# Replacements in a nanobody against glycine cleavage system H protein

An aromatic ring stands out at this site: a target tyrosine, set on a strand among aliphatic, acidic and asparagine side chains. The target is glycine cleavage system H protein from Flavobacteriaceae, and the binder is a nanobody. Every structure here is a computed model, and every effect on binding is predicted from such models rather than measured.

Target sequence: MLQVPKNRYYTKDHLWLQKIGIYDFYVGITDFGQKELGTIDLIELTPKKKLLKEGTSWGVVYGINNILNLMTPFDCVILERNEELQKHITYINTAPYKYWFAILSSKIETASLLTYQEYKELTQ

Starting nanobody: QVKLEESGGGLVQAGGSLRLSCAASERPEDELFDAWFRQAPGAEREFVAVIGWLPGRTYYADSVKGRFTISRDNAKVTVYLQMNNLKREDTAVYFCAVFPSGGWVKDPNGYKYWGQGTQVTVSS

Predicted starting complex, target first:
């Protein structure tokens, strides 16, 4: 059974977002996303400090089964990238909700994101 | 607007080789992927190979792994597909594509710009 934590927001492109400030979110990939990728062997993230328009790629995840292009779900700024990801890359497969990829900043209203219920329905 | 032009297709005997080229009119600043897809008669377009911009990592469909090599010449804004040990099942129209619009890099429906295609026919 796929895990979909209730205390997060989701996108159709398999990102989870966890609010950590007024405009700031941790972002990572979902349990569904890591399962579709299979064993992950490389993650590439673009440089931070870049204003990204909705639908802009900010990184790539390479798995044995597929490749996930990390698309911005809305206009945002990448504040930080998780520098520890490469050291713990296999943990993304086992604990995807623990290992965030980046911190995004955006004035987006969370009502425009998917709830855990909506994301569960999308991925069933 | 990016224009893509494939070349290098043709008729070749099984076991032979061809090199496809995909010349682009420009390289968008945020382009992350150059990919090859193919479509056999009556079939859906399928993923062949992709090359990323950092660190230029390549990924191949299982059916072509070890026989095909994707490469990129940034100075010429050209992507190549070297096809060795060709088989009859490699017969298809080959398309280059850039800048995925969706999350999954192997999904042909996720690419924004496409060439018109070049025919590869492998005879016995």
């Amino acid at each position: 059974m796929l895990q979909v934590p209730k205390n997060r927001y989701y996108t159709k492109d398999h990102l989870w977002l966890q609010k950590i400030g007024i405009y700031d979110f941790y972002v990572g990939i979902t349990d569904f996303g890591q399962k579709e990728l299979g064993t992950i062997d490389l993650i590439e993230l673009t440089p931070k400090k870049k204003l990204l328009k909705e639908g802009t790629s900010w990184g790539v995840v390479y798995g044995i089964n597929n490749i996930l292009n990390l698309m911005t779900p809305f206009d945002c700024v990448i504040l930080e990238r998780n520098e520890e990801l490469q050291k713990h890359i296999t943990y993304i497969n086992t604990a995807p909700y623990k290992y965030w990829f980046a911190i995004l900043s955006s004035k987006i209203e969370t009502a425009s994101l998917l709830t855990y219920q909506e994301y569960k329905e999308l991925t069933q | 607007q990016v224009k893509l032009e494939e070349s290098g297709g043709g008729l070749v005997q099984a076991g032979g080789s061809l090199r496809l080229s995909c010349a682009a009119s420009e390289r968008p600043e945020d382009e992350l992927f150059d990919a090859w897809f193919r479509q056999a008669p009556g079939a859906e377009r399928e993923f062949v190979a992709v090359i990323g911009w950092l660190p230029g990592r390549t990924y191949y469909a299982d059916s072509v792994k070890g026989r095909f090599t994707i490469s990129r010449d940034n100075a010429k804004v050209t992507v190549y597909l070297q096809m060795n040990n060709l088989k009859r099942e490699d017969t298809a129209v080959y398309f280059c594509a850039v800048f995925p619009s969706g999350g999954w890099v192997k999904d042909p429906n996720g690419y924004k710009y496409w060439g018109q295609g070049t025919q590869v026919t492998v005879s016995s």

Numbering is sequential along each chain and follows no antibody scheme. At the start, the binder's CDR3 pairs its backbone with target I67 and N69, while CDR2 lies against target Y62 and forms a salt bridge from R57 to target D41. All replacements are in the binder.

## P100→L

P100, in CDR3, only grazes target N69 and M71. Variant P100→L, scored against the target: no predicted change in affinity. The leucine rests against N69, but the closer contact brings no evident benefit, and the starting design remains the running best.

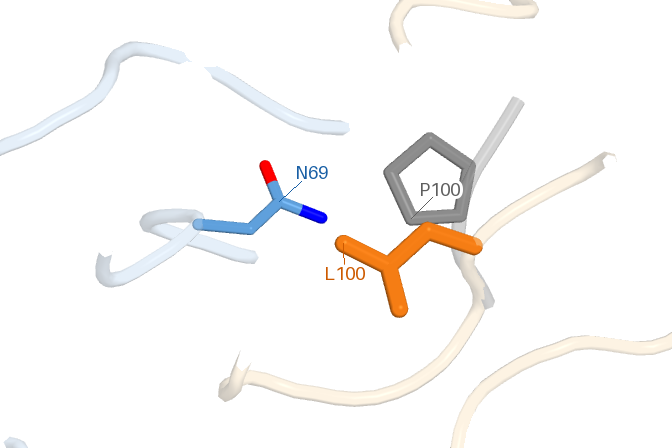
P100→L beside target N69, with the old side chain in gray, the new one in orange and the target's residues in blue. The close-ups each come from a single predicted structure, whose polar contacts are dashed; the text goes by what most predictions agree on, which may be fewer bonds.

## L54→S + K112→E

L54, in CDR2, leans on target E44, while K112, in CDR3, has no lasting target contact. So, this mutant versus the running best: they are predicted to bind about the same. Neither new side chain engages the target, and binder Y59 gains a hydrogen bond to target D41. The leucine's contact seems dispensable. The pair is not kept.

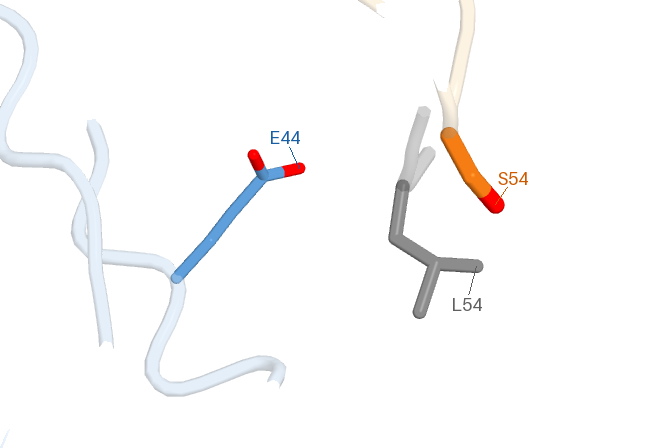
L54→S with target E44.

## W104→T + K106→V

In CDR3, W104 spreads across target H14, G33, E36, L37 and N66 through L68. K106 lies against target N66 and hydrogen-bonds to the N65 backbone. Taken together, these replacements appear to strongly disfavor predicted binding. The mutant has no reliably modelled placement, so its contacts cannot be read. Shortening both side chains may remove too much interface, but their shares cannot be separated. Both are dropped.

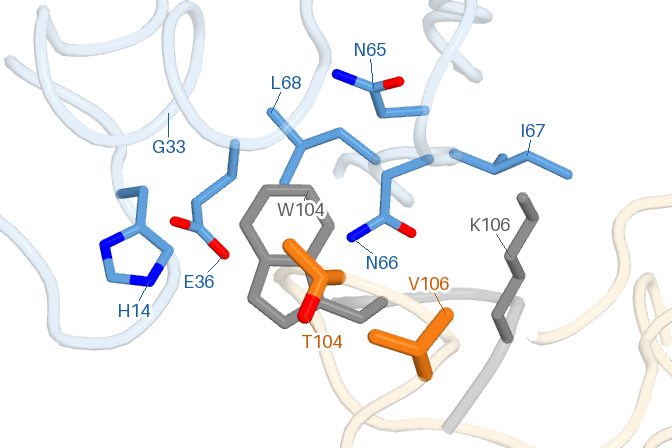
W104→T + K106→V with target H14, G33, E36 and N65 through L68.

## F33→E + G102→D

F33, in CDR1, covers target V60 and N69, and G102, in CDR3, skims target N69 and M71. The predicted verdict on this pair is reduced binding. E33 hydrogen-bonds to N69, while D102 sits near the like charge of target D13. Lost aromatic packing and charge repulsion are both plausible causes, and neither replacement is kept.

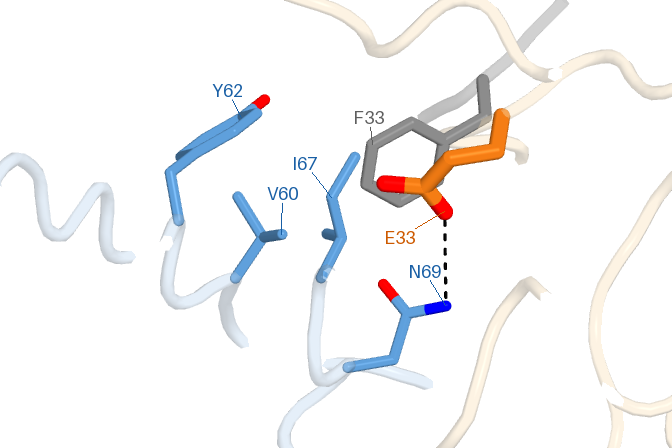
F33→E with target V60, Y62, I67 and N69.

## G102→Q

Here G102, with its faint contact to target N69 and M71, changes alone. Note: G102→Q is expected to weaken the complex with the target. Glutamine makes the same marginal contacts, so these do not explain the loss. Since an uncharged residue also costs something, the loop may need glycine's backbone freedom. G102 stays.

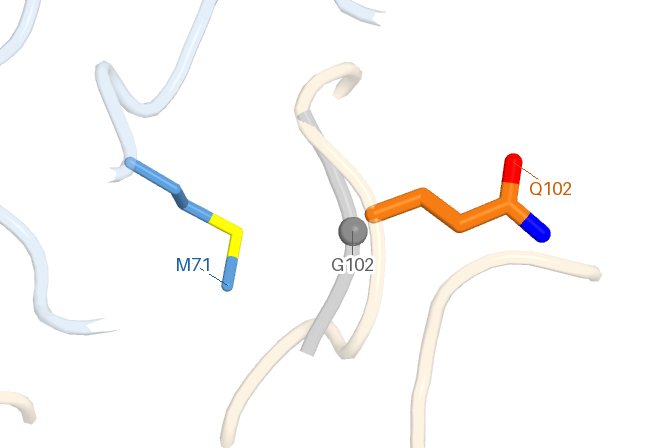
G102→Q with target M71.

## W53→T

W53, in CDR2, rests on target T46. Variant W53→T, scored against the target: essentially no change in computed affinity. Threonine makes no stable contact, which suggests that the ring contributes little at T46. The running best stands.

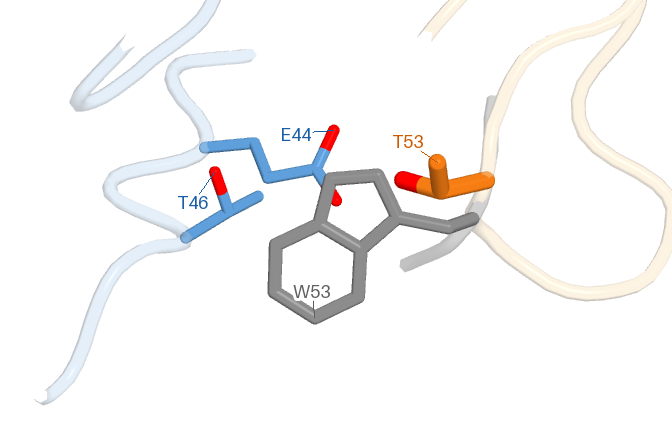
W53→T with target E44 and T46.

## L54→I

L54, which lies against target E44, becomes its beta-branched isomer. So, the L54→I mutant versus the running best: they are expected to bind about equally. Isoleucine only brushes E44. New hydrogen bonds from binder Y59 and W104 bring no net advantage, and leucine stays.

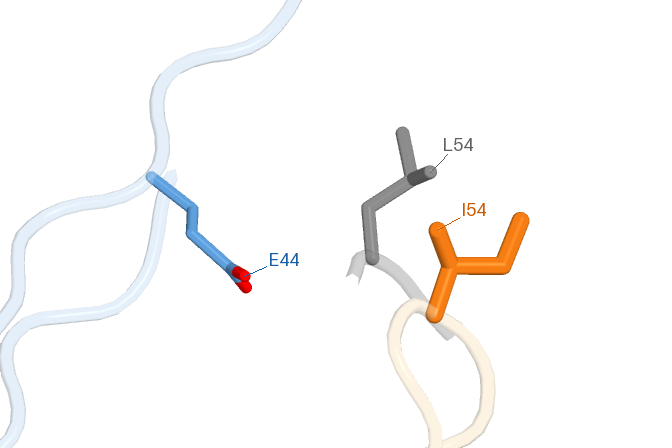
L54→I with target E44.

## W104→L

W104 occupies the broad target patch around H14, E36 and L68. Taken on its own, W104→L appears to favor binding in the model. Leucine retains target H14, E36, N66 and L68 and gives up G33, L37 and I67, while binder Y59 settles against target N65 and N66. A compact hydrophobic side chain may fit with less strain and let neighboring residues seat better. This mutant becomes the running best.

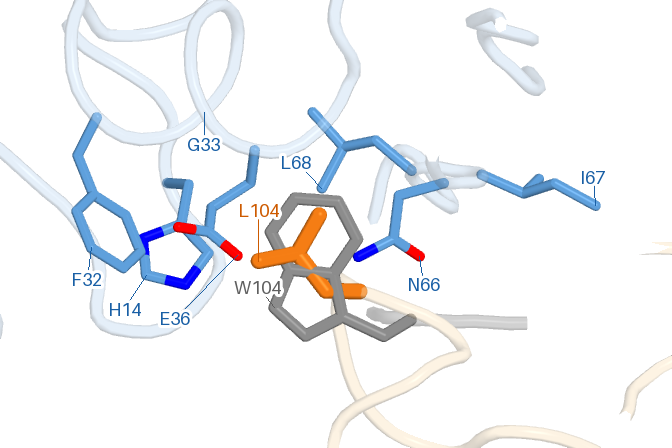
W104→L with target H14, F32, G33, E36 and N66 through L68.

## G52→A + S101→G

G52, in CDR2, has no persistent target contact, and S101, in CDR3, just reaches target M71. The computed verdict on this pair is improved binding. The alanine methyl approaches target Y62 and I67, and the G101 backbone hydrogen-bonds to target N69. Alanine may fill a small gap, and glycine may let the loop turn toward the strand, though neither is tested alone. Both enter the running best.

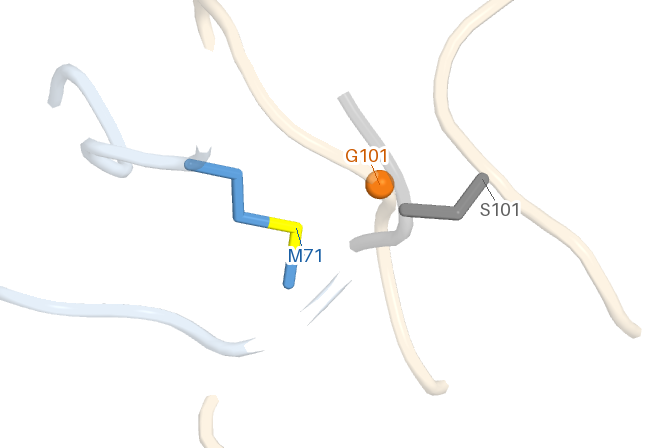
S101→G with target M71.

## L32→I

L32, in CDR1, now makes only glancing contact with target S57, V60 and N69. Note: L32→I is expected to leave the complex about as stable as before. Isoleucine loses even those contacts, so they probably matter little. The replacement is not carried forward.

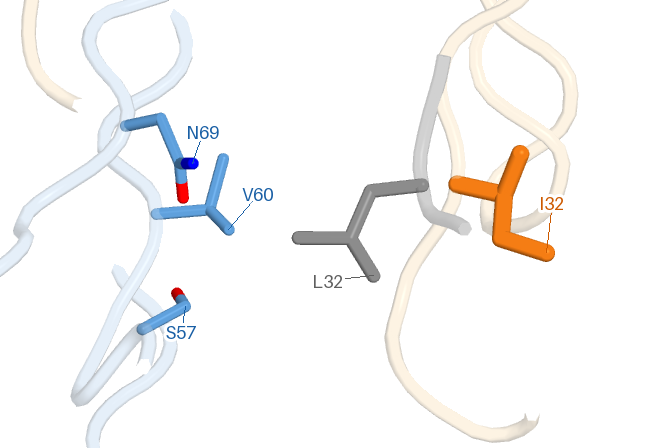
L32→I with target S57, V60 and N69.

## E29→A + G110→V

Neither E29 in CDR1 nor G110 in CDR3 holds a contact with the target. Variant E29→A + G110→V, scored against the target: a predicted gain in affinity. The new residues also stay off the interface, but the backbone of binder P100 gains a hydrogen bond to target N69. The effect is presumably indirect: valine might steady CDR3, or losing a negative charge might suit a site with several acidic residues. The pair joins the running best.

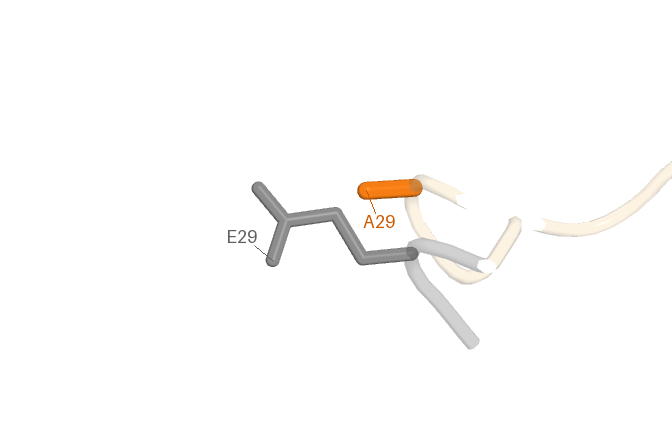
E29→A, with no target residue near enough to draw.

## L54→R

In the running best, L54 scarcely reaches target E44. So, the L54→R mutant versus the running best: modelled binding is about the same. R54 makes a backbone hydrogen bond to target Y62 but no salt bridge, so its charge appears to go unused. It is not kept.

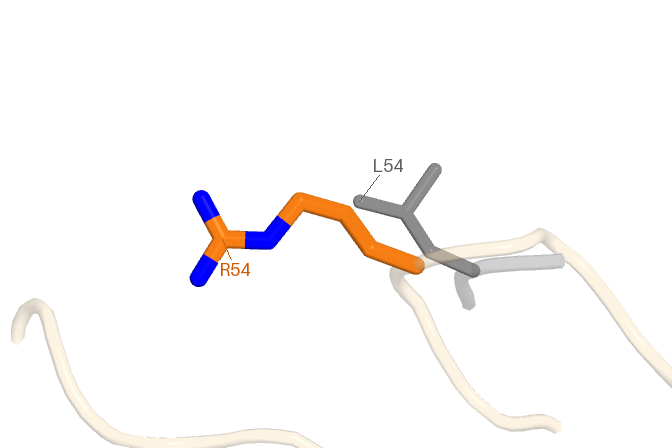
L54→R, with no target residue near enough to draw.

## P100→K

P100 now hydrogen-bonds through its backbone to target N69. Taken on its own, P100→K appears to disfavor binding in the model. That bond disappears, lysine only grazes target M71, and binder F99 comes against N69. Proline may hold the backbone in position for the bond. This would also fit the neutral result for leucine, which comes from a design that lacks the bond. P100 stays.

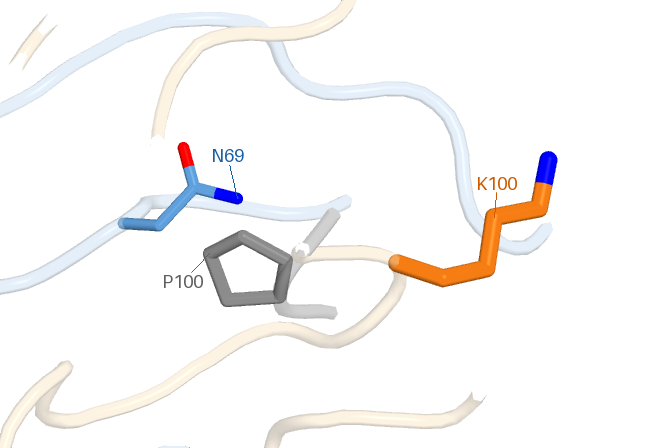
P100→K with target N69.

## G103→T

G103, in CDR3, pairs backbone to backbone with target N69. The predicted verdict on G103→T is greatly reduced binding. Threonine keeps that pairing and adds contact with target D13 and L68. However, binder G101 loses its bond to N69, and binder Y59 leaves target N65 and N66. The branched side chain probably wedges the interface out of its close fit, and the mutant is dropped.

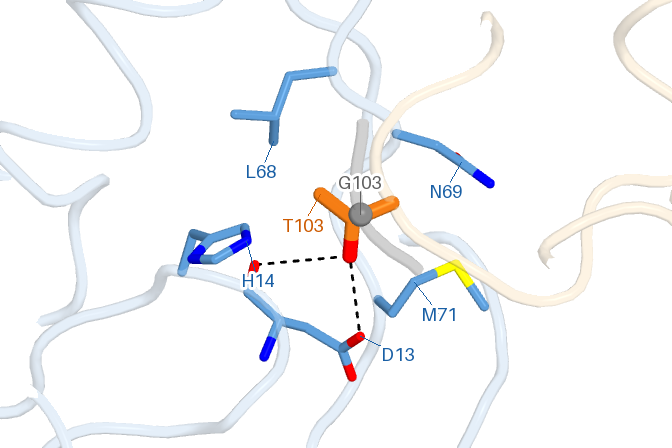
G103→T with target D13, H14, L68, N69 and M71.

## W53→L

W53 has no regular target partner in the running best. Note: W53→L is expected to leave the complex with the target essentially unchanged. Leucine finds no partner either, which, like the threonine result, suggests a tolerant position. W53 is retained.

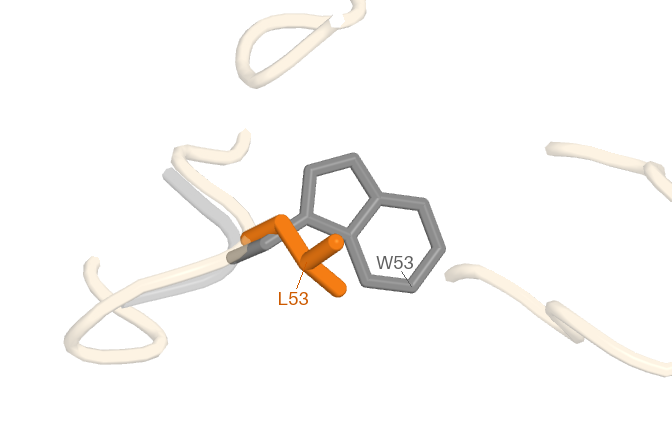
W53→L, with no target residue near enough to draw.

## P55→I + V105→W

P55, in CDR2, sits against target Y62. V105, in CDR3, both touches target I67 and pairs with its backbone. Variant P55→I + V105→W, scored against the target: a large loss in predicted affinity. Those contacts persist, and W105 adds others with target N66 and N69, while binder F33 loses N69. The bulky indole may crowd F33, but the contacts do not explain so large a loss, and I55 may share the blame. Neither is kept.

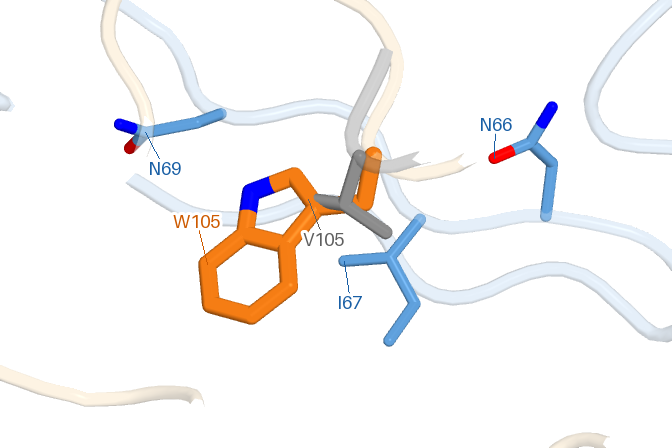
V105→W with target N66, I67 and N69.

## L54→R + P55→T

L54 brushes target E44, and P55 rests on target Y62. So, this mutant versus the running best: they are predicted to bind about the same. R54 forms a salt bridge with E44, and T55 maintains the contact with Y62. An ion pair at the rim may barely repay the cost of shedding water. The running best is unchanged.

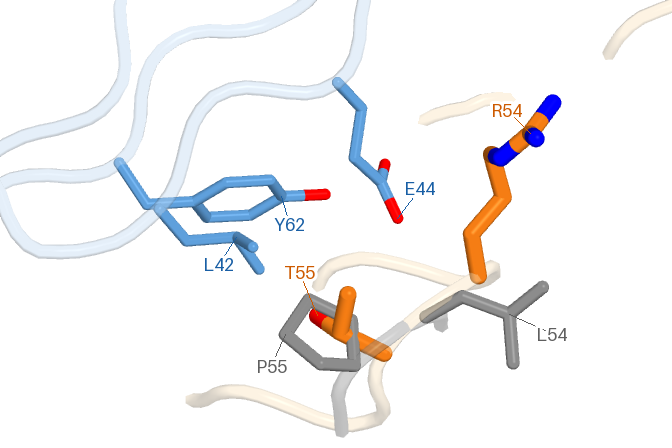
L54→R + P55→T with target L42, E44 and Y62.

## E29→A + G52→A + S101→G + W104→L + G110→V

The best design overall carries these replacements and is predicted to bind far better than the starting nanobody.

Final sequence: QVKLEESGGGLVQAGGSLRLSCAASERPADELFDAWFRQAPGAEREFVAVIAWLPGRTYYADSVKGRFTISRDNAKVTVYLQMNNLKREDTAVYFCAVFPGGGLVKDPNVYKYWGQGTQVTVSS

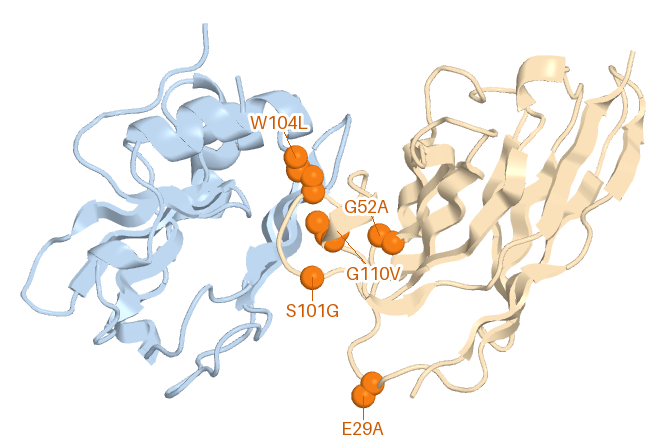
The whole final complex, with the target in pale blue, the binder in pale orange and the side chains that differ from the start as orange spheres.

## What this target wants from a binder

The predictions favor a CDR3 whose backbone runs closely along target N65 through N69. Binder P100, G101 and G103 hydrogen-bond to N69, V105 pairs with I67, and K106 engages N65 and N66. Proline followed by glycines at 101 to 103 appears to suit that path. At 104, leucine is favored over tryptophan against target H14, E36, N66 and L68.

Around this core, the favored design places aromatic F33 over target V60, I67 and N69, and compact A52 and P55 against target Y62. Basic R57 meets target D41, and aromatic Y59 lies along target N65 through I67, although neither is tested by replacement. Positions 32, 53 and 54 tolerate the changes tried without predicted gain, whereas the pair at 29 and 110 suggests that residues off the interface can help.

The predictions argue against adding side chains at 102 or 103 and against losing the backbone bond at 100. Less certainly, because the evidence comes from paired replacements, they also discourage an acid at 33, a bulky ring at 105, and trimming 104 and 106 to short, branched residues. On this target, preserving the backbone fit appears to count for more than adding side-chain contacts.